A surface that mixes greasy and polar side chains poses a chemical problem: a binder has to cover the hydrocarbon without stranding polar groups away from water. Here that surface was a helix and the neighbouring strand and loops of an acetyltransferase family protein from Pseudoalteromonas. All structures and binding changes below were predicted by computation, not observed.

Target sequence: MNSHIKQLTSLAQYKAQLTDLLYKCIKSGASLGFNIDVDKQQLSAYWEETNTQLQSRMFLGYFIKNTLVGCVHYTQCQKQNGLHRAEIEKLLVHPQYQRLGVASALMHSIENEATKQGIELLVLDTQTGDKSEYFYQKVKYTKSGVTPHFVSDSKGGFFSTSYYFKILLPTSQINKTACGVASLIT

Starting binder: SRRRLVRRTMRALRKLMEAYEAGKYTARMYRWFRRIQRLVEQLQADPGNRAAEQALADLVEEVLRALQ

Co-folded model of the target and the binder:
Amino acid sequence: MNSHIKQLTSLAQYKAQLTDLLYKCIKSGASLGFNIDVDKQQLSAYWEETNTQLQSRMFLGYFIKNTLVGCVHYTQCQKQNGLHRAEIEKLLVHPQYQRLGVASALMHSIENEATKQGIELLVLDTQTGDKSEYFYQKVKYTKSGVTPHFVSDSKGGFFSTSYYFKILLPTSQINKTACGVASLIT
Amino acid sequence: SRRRLVRRTMRALRKLMEAYEAGKYTARMYRWFRRIQRLVEQLQADPGNRAAEQALADLVEEVLRALQ
Repeated sequence: MNSHIKQLTSLAQYKAQLTDLLYKCIKSGASLGFNIDVDKQQLSAYWEETNTQLQSRMFLGYFIKNTLVGCVHYTQCQKQNGLHRAEIEKLLVHPQYQRLGVASALMHSIENEATKQGIELLVLDTQTGDKSEYFYQKVKYTKSGVTPHFVSDSKGGFFSTSYYFKILLPTSQINKTACGVASLIT
Repeated sequence: SRRRLVRRTMRALRKLMEAYEAGKYTARMYRWFRRIQRLVEQLQADPGNRAAEQALADLVEEVLRALQ
């Protein structure tokens, strides 16, 4: 299987595939910030806006034979005292490519990229009670809390969101520190 | 001795990396790492800093006891 993960430094050439991916995930029941009746033009506009913000984002696509079957990105906090943290957003896997390890591979790769960029904390949230909570726990995220009334349903009610975090070890800084330690006896 | 301190510090850093790779890395371990980093930087800048040397030795032993 010819598969690879690639950083997308522009979303423009992938807009059609990203729009189709997001649409299919919404129609399969994922809570992604859109109503179930959203049209593709709204989703295309969402990706166009995301594309204008890539300076503060790290965006990865998972490809099988030139087909974009999954994605994930993080958005770095822009506050002076928050530059070390980023939020994981829009982890998407095409419904027809489930159970191939795509989501796990994307999370591994985005965490490696975050570490390289000096990010020390990743945060995310997902609908409380959704199967994604088990996935994030399996990839070693820690639940930090629940906020009620976070997502409206179509019937006048609400769903809660569950917050998760992972503290990243700054591998490059540990290696630099180890070199510094070794230098103390020379 | 300085050689023992270096050996124990390297072991502590290795244990922190192992905890991270095993998915067991915590906020406490992050704070330990940052304290180690700062003390090593102080000793690089001033190798005769006895207070930093003692603080690093104490911290490294705390880390190693906790991560046995």

The binder was a 68-residue miniprotein that met the target with its first two helices and the loop between them. Each variant was compared with the baseline, the best design up to that point.

## Variant 1

F33Y/Q37N, both in the second helix, left predicted binding about the same. The new hydroxyl of Tyr33 hydrogen-bonded to target Thr177 and the backbone of Gln173. The shorter Asn37 switched from target Gln173 to Thr177, and binder Arg34 also let go of Gln173. Gains and losses may have cancelled, and neither change was kept.

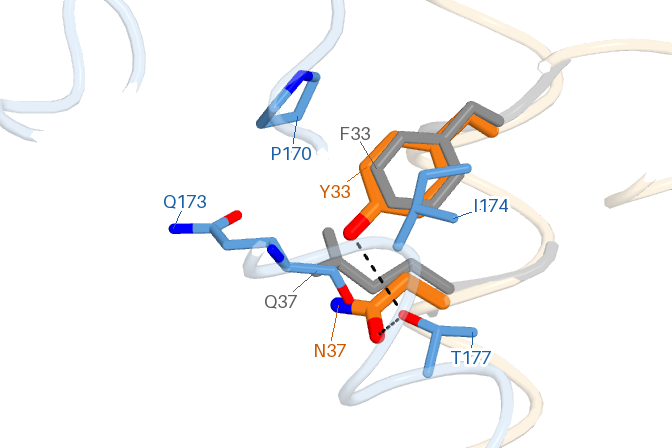
F33Y/Q37N beside target Gln173, Ile174 and Thr177, with old side chains gray, new ones orange and target residues blue. Only one of the repeated predictions is pictured each time, with dashes for its possible hydrogen bonds; the text goes by what most predictions agree on, which may be fewer bonds.

## Variant 2

With V6I/Y25W, predicted binding was stronger. In the first helix, Ile6 kept valine's contacts with target Val181 and Ile185 and also reached Leu184. In the loop, Trp25 still lay against target Ile167 and Leu169, while adding a hydrogen bond to the Ile167 backbone. Either change could have helped, and the pair became the baseline.

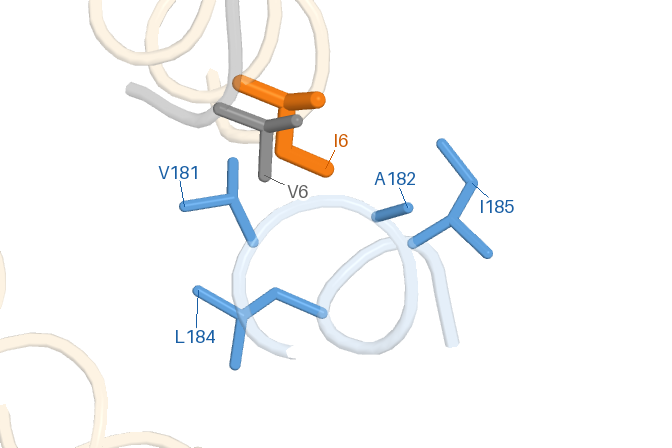
V6I with target Val181, Leu184 and Ile185.

## Variant 3

R2E/Y30W was predicted to be very harmful and was dropped. At the start of the first helix, Arg2 had rested on target Leu184 and hydrogen-bonded to its backbone, whereas Glu2 only grazed it. In the second helix, Trp30 stayed on target Ile167 but lost tyrosine's hydrogen bond to Glu120. The reversed charge or the bulkier ring may have been responsible.

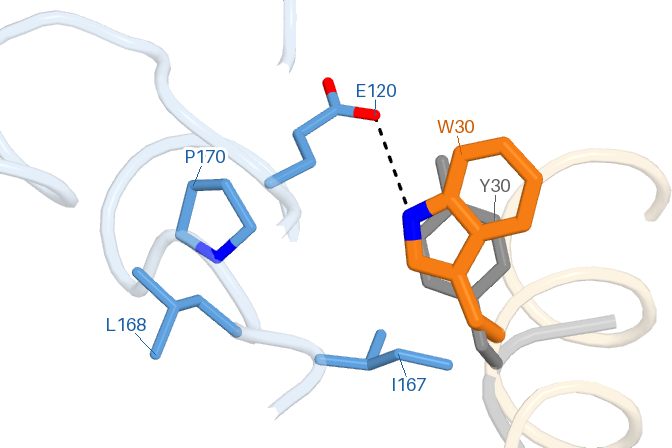
Y30W with target Glu120 and Ile167.

## Variant 4

Predicted binding was weaker for Y30W/R34E. Trp30 again made no hydrogen bond to target Glu120, and Glu34 gave up arginine's salt bridge to the same residue. Putting an acid near an acid plausibly added repulsion. The baseline stood.

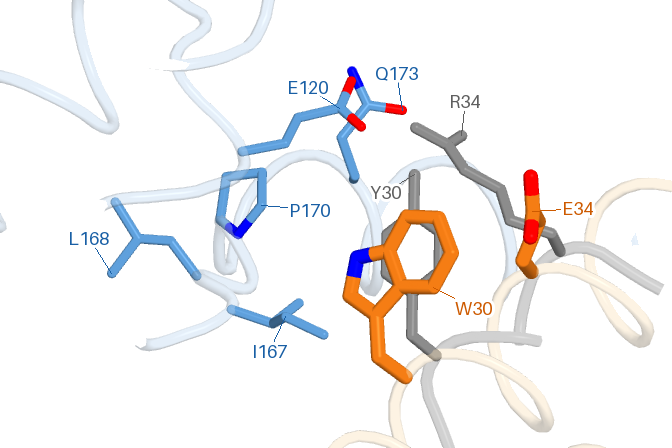
Y30W/R34E near target Glu120, Ile167 and Gln173.

## Variant 5

I6P/Q44N made predicted binding much weaker. The variant could not be placed reliably on the target, so its contacts were unknown. Ile6 had covered target Val181, Leu184 and Ile185, and Gln44, in the second helix, had lain over Gly180. Helix disruption by proline was the likelier cause, and both changes were discarded.

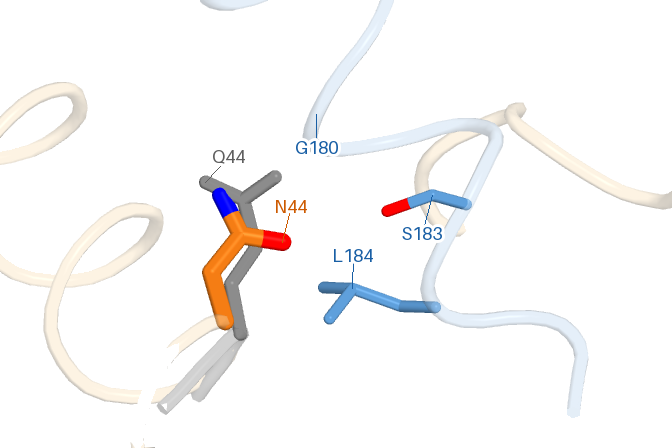
Q44N, laid onto the earlier design's pose, near target Gly180, Ser183 and Leu184.

## Variant 6

R2Y/W25F was predicted to be harmless but brought no gain, and was not kept. Tyr2 still touched target Leu184, and Phe25 still covered Ile167 and Leu169. Both positions lost their hydrogen bonds to the target backbone, suggesting that those bonds mattered less than the nonpolar contact.

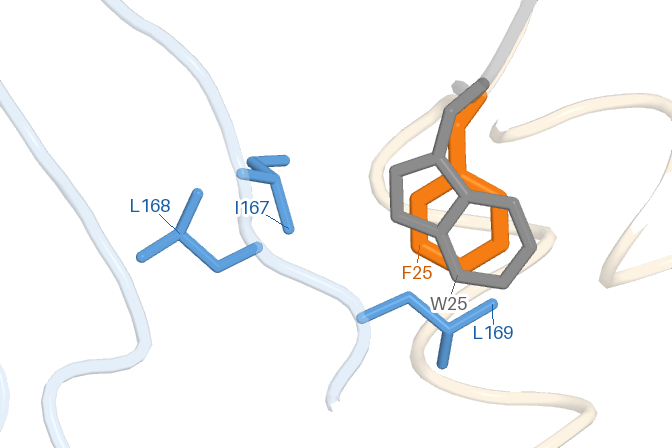
W25F with target Ile167, Leu168 and Leu169.

## Variant 7

L13Q/Y20W/R34H/Q37Y gave far weaker predicted binding, with no trustworthy pose, and was rejected. In the first helix, Leu13 had sat against target Ile174, Thr177 and Ala178, and Tyr20 against Leu168 and Leu169. Arg34 and Gln37 had engaged target Glu120 and Gln173. An amide in place of leucine probably suited that largely nonpolar patch poorly, but blame could not be assigned.

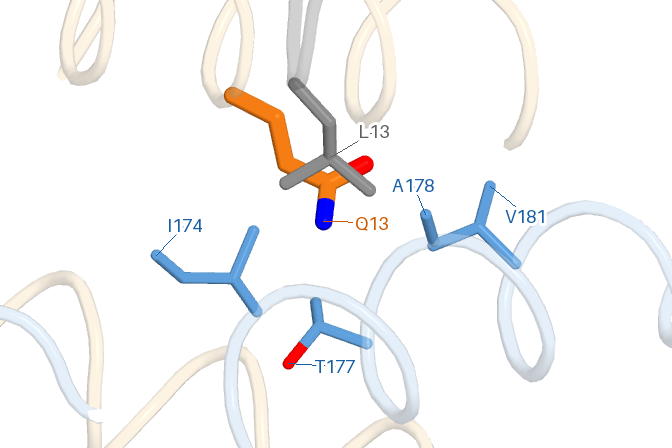
L13Q with target Ile174, Thr177, Ala178 and Val181.

## Variant 8

The pair Y20W/Q37H was predicted to be strongly harmful. Trp20 touched target Leu168 and Leu169 just as tyrosine had, while His37 hydrogen-bonded to Thr177 instead of Gln173. Binder Val40 lost contact with Thr177. These modest shifts did not explain so large a drop, and the baseline was retained.

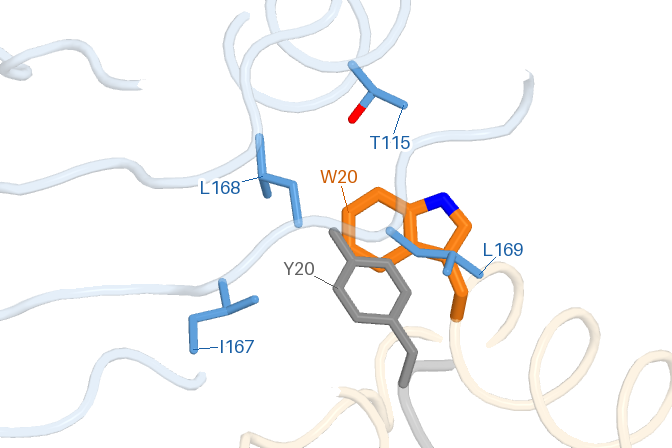
Y20W with target Ile167, Leu168 and Leu169.

## Variant 9

For M17R/Y20F/G23M/Q44S, predicted binding was much weaker. In the first helix, Arg17 kept target Ile174 but lost methionine's contact with Thr171, and Phe20 shifted from Leu168 toward Pro170. Met23 made no lasting contact where glycine had brushed target Lys140, and Ser44 only skimmed Gly180. Binder Trp25 and Gln37 lost their hydrogen bonds too. A charge beside isoleucine, or a loop deprived of glycine's flexibility, may have unsettled the fit. Nothing was carried forward.

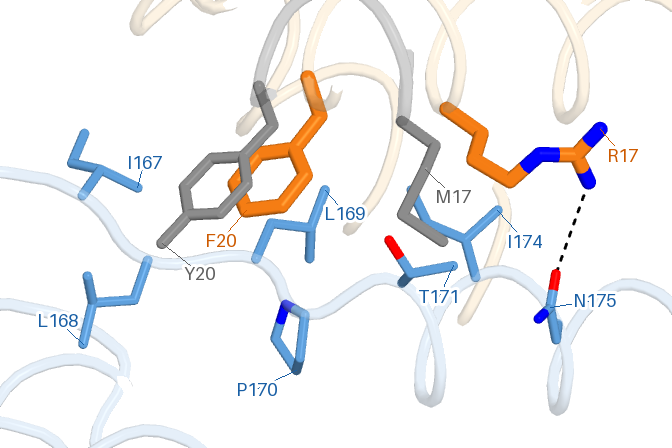
Y20F and M17R with target Leu168, Leu169, Pro170 and Ile174.

## Variant 10

R3A/R34Q was predicted to be harmful and was set aside. In the first helix, Ala3 fell short of target Ile185, which arginine had touched. Neutral Gln34 did not replace the salt bridge to target Glu120, hinting that the positive charge was useful.

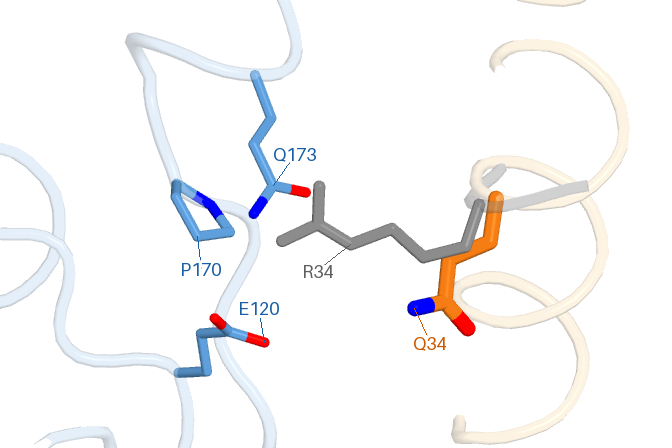
R34Q with target Glu120, Pro170 and Gln173.

## Variant 11

I6M/W25F/R28K/Q37S strengthened predicted binding and became the baseline. Met6 covered the same target residues as isoleucine, and Phe25 stayed on Ile167 and Leu169 without tryptophan's hydrogen bond. Position 28, in the second helix, remained off the interface. Ser37 hydrogen-bonded to target Thr177 as well as Gln173.

Elsewhere, binder Glu41 formed a salt bridge with target Lys176 and binder Tyr20 hydrogen-bonded to the Leu169 backbone, while Arg2 left Leu184. The small serine may have let the helices settle together, although no change was isolated.

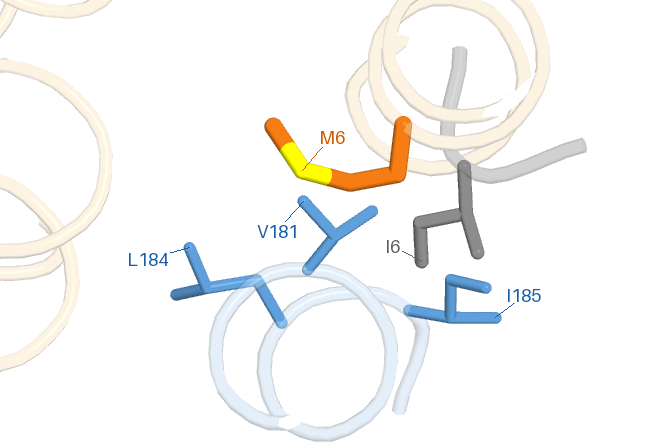
I6M with target Val181, Leu184 and Ile185.

## Variant 12

A22K/Y30F made no clear difference to predicted binding and was not adopted. At the end of the first helix, Lys22 only brushed target Lys140, as alanine had. Phe30 lay against target Glu120 and Ile167 without tyrosine's hydrogen bond. Binder Leu13 gained contact with target Ile174 and Ala178, perhaps offsetting lost polar links such as the Lys176 salt bridge.

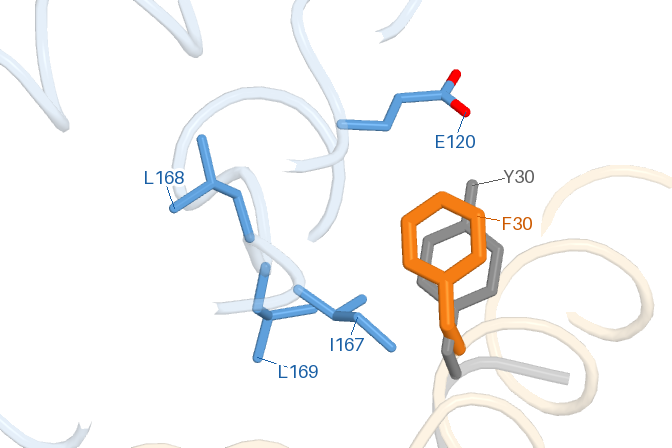
Y30F with target Glu120, Ile167 and Leu169.

## Variant 13

Predicted binding weakened with R34S/I36V, so the baseline stayed. Ser34 could not reach target Glu120, while position 36, also in the second helix, barely met Thr177 before or after. The lost salt bridge was the more likely cause.

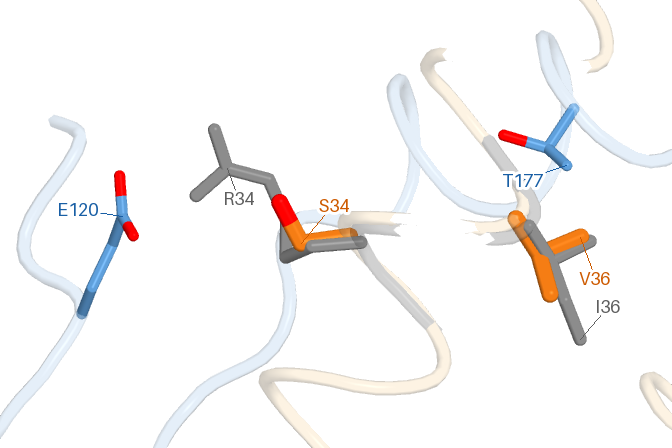
I36V and R34S with target Glu120 and Thr177.

## Variant 14

M6V/Y30H was predicted to be harmless, with no advantage to carry forward. The shorter Val6 lost target Leu184 but held Val181 and Ile185. His30 kept the hydrogen bond to target Glu120 and the contact with Ile167, though not with Leu169. Both positions appeared to tolerate a smaller side chain.

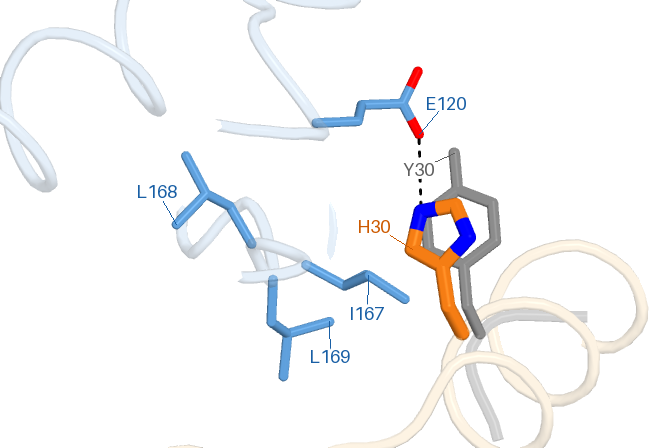
Y30H with target Glu120, Ile167 and Leu169.

## Variant 15

A12V/Y30F was predicted to be helpful and became the baseline. Position 12, in the first helix, had no consistent target contact as either residue. Phe30 again traded the hydrogen bond for simple contact with target Glu120 and stayed on Ile167. Binder Leu13 gained target Ile174 and Ala178, and Tyr20 gained Lys166 while losing its backbone hydrogen bond.

Unlike in variant 12, the Lys176 salt bridge was not lost. Since Y30F had brought no gain there, either Val12 helped indirectly or Lys22 had masked a benefit.

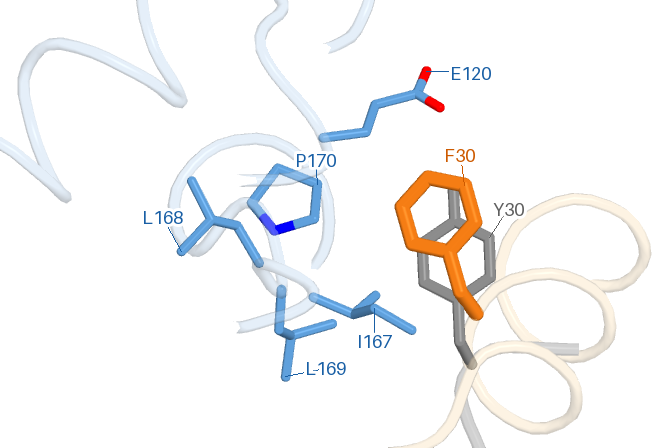
Y30F with target Glu120, Ile167, Leu169 and Pro170.

## Variant 16

M10R/L13I/Y20T/F25I led to weaker predicted binding and was dropped. In the first helix, Arg10 lost methionine's close fit against target Ala178 and Val181, Ile13 lost Ile174, and Thr20 made only glancing contact where tyrosine had covered Lys166, Leu168 and Leu169. In the loop, Ile25 lost target Leu168. Thinner nonpolar coverage probably accounted for the decline.

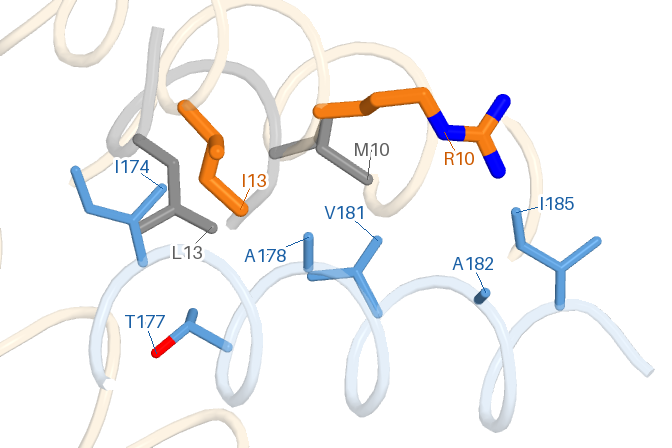
L13I and M10R with target Ile174, Ala178, Val181 and Ile185.

## The resulting design

Variant 15 was the best overall, with a confidently modelled interface and far stronger predicted binding than the start. It carried V6M/A12V/Y25F/R28K/Y30F/Q37S.

Final binder: SRRRLMRRTMRVLRKLMEAYEAGKFTAKMFRWFRRISRLVEQLQADPGNRAAEQALADLVEEVLRALQ

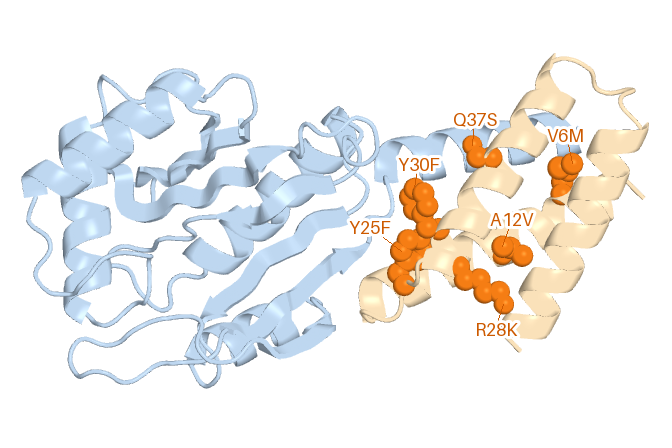
The whole final complex, with the target pale blue, the binder pale orange and side chains that differ from the start as orange spheres.

The predictions favored continuous nonpolar cover along the target helix from Ile174 to Ile185, supplied by binder Met6, Met10, Leu13, Met17, Val40 and Leu43. Position 6 accepted valine, isoleucine or methionine. Around target Ile167 to Pro170, they favored aromatic rings at binder positions 20, 25, 30 and 33, with tyrosine at 20. Hydrogen bonds from positions 25 and 30 appeared dispensable.

The favored polar partners were binder Arg34 for target Glu120 and a small residue, Ser37, for target Thr177. Every variant that replaced Arg34 or Tyr20 had weaker predicted binding, though always alongside other changes. With the same caveat, the predictions argued against proline at 6, polar or charged residues at 10, 13 and 17, tryptophan at 30, large rings at 37 and an acid at 2.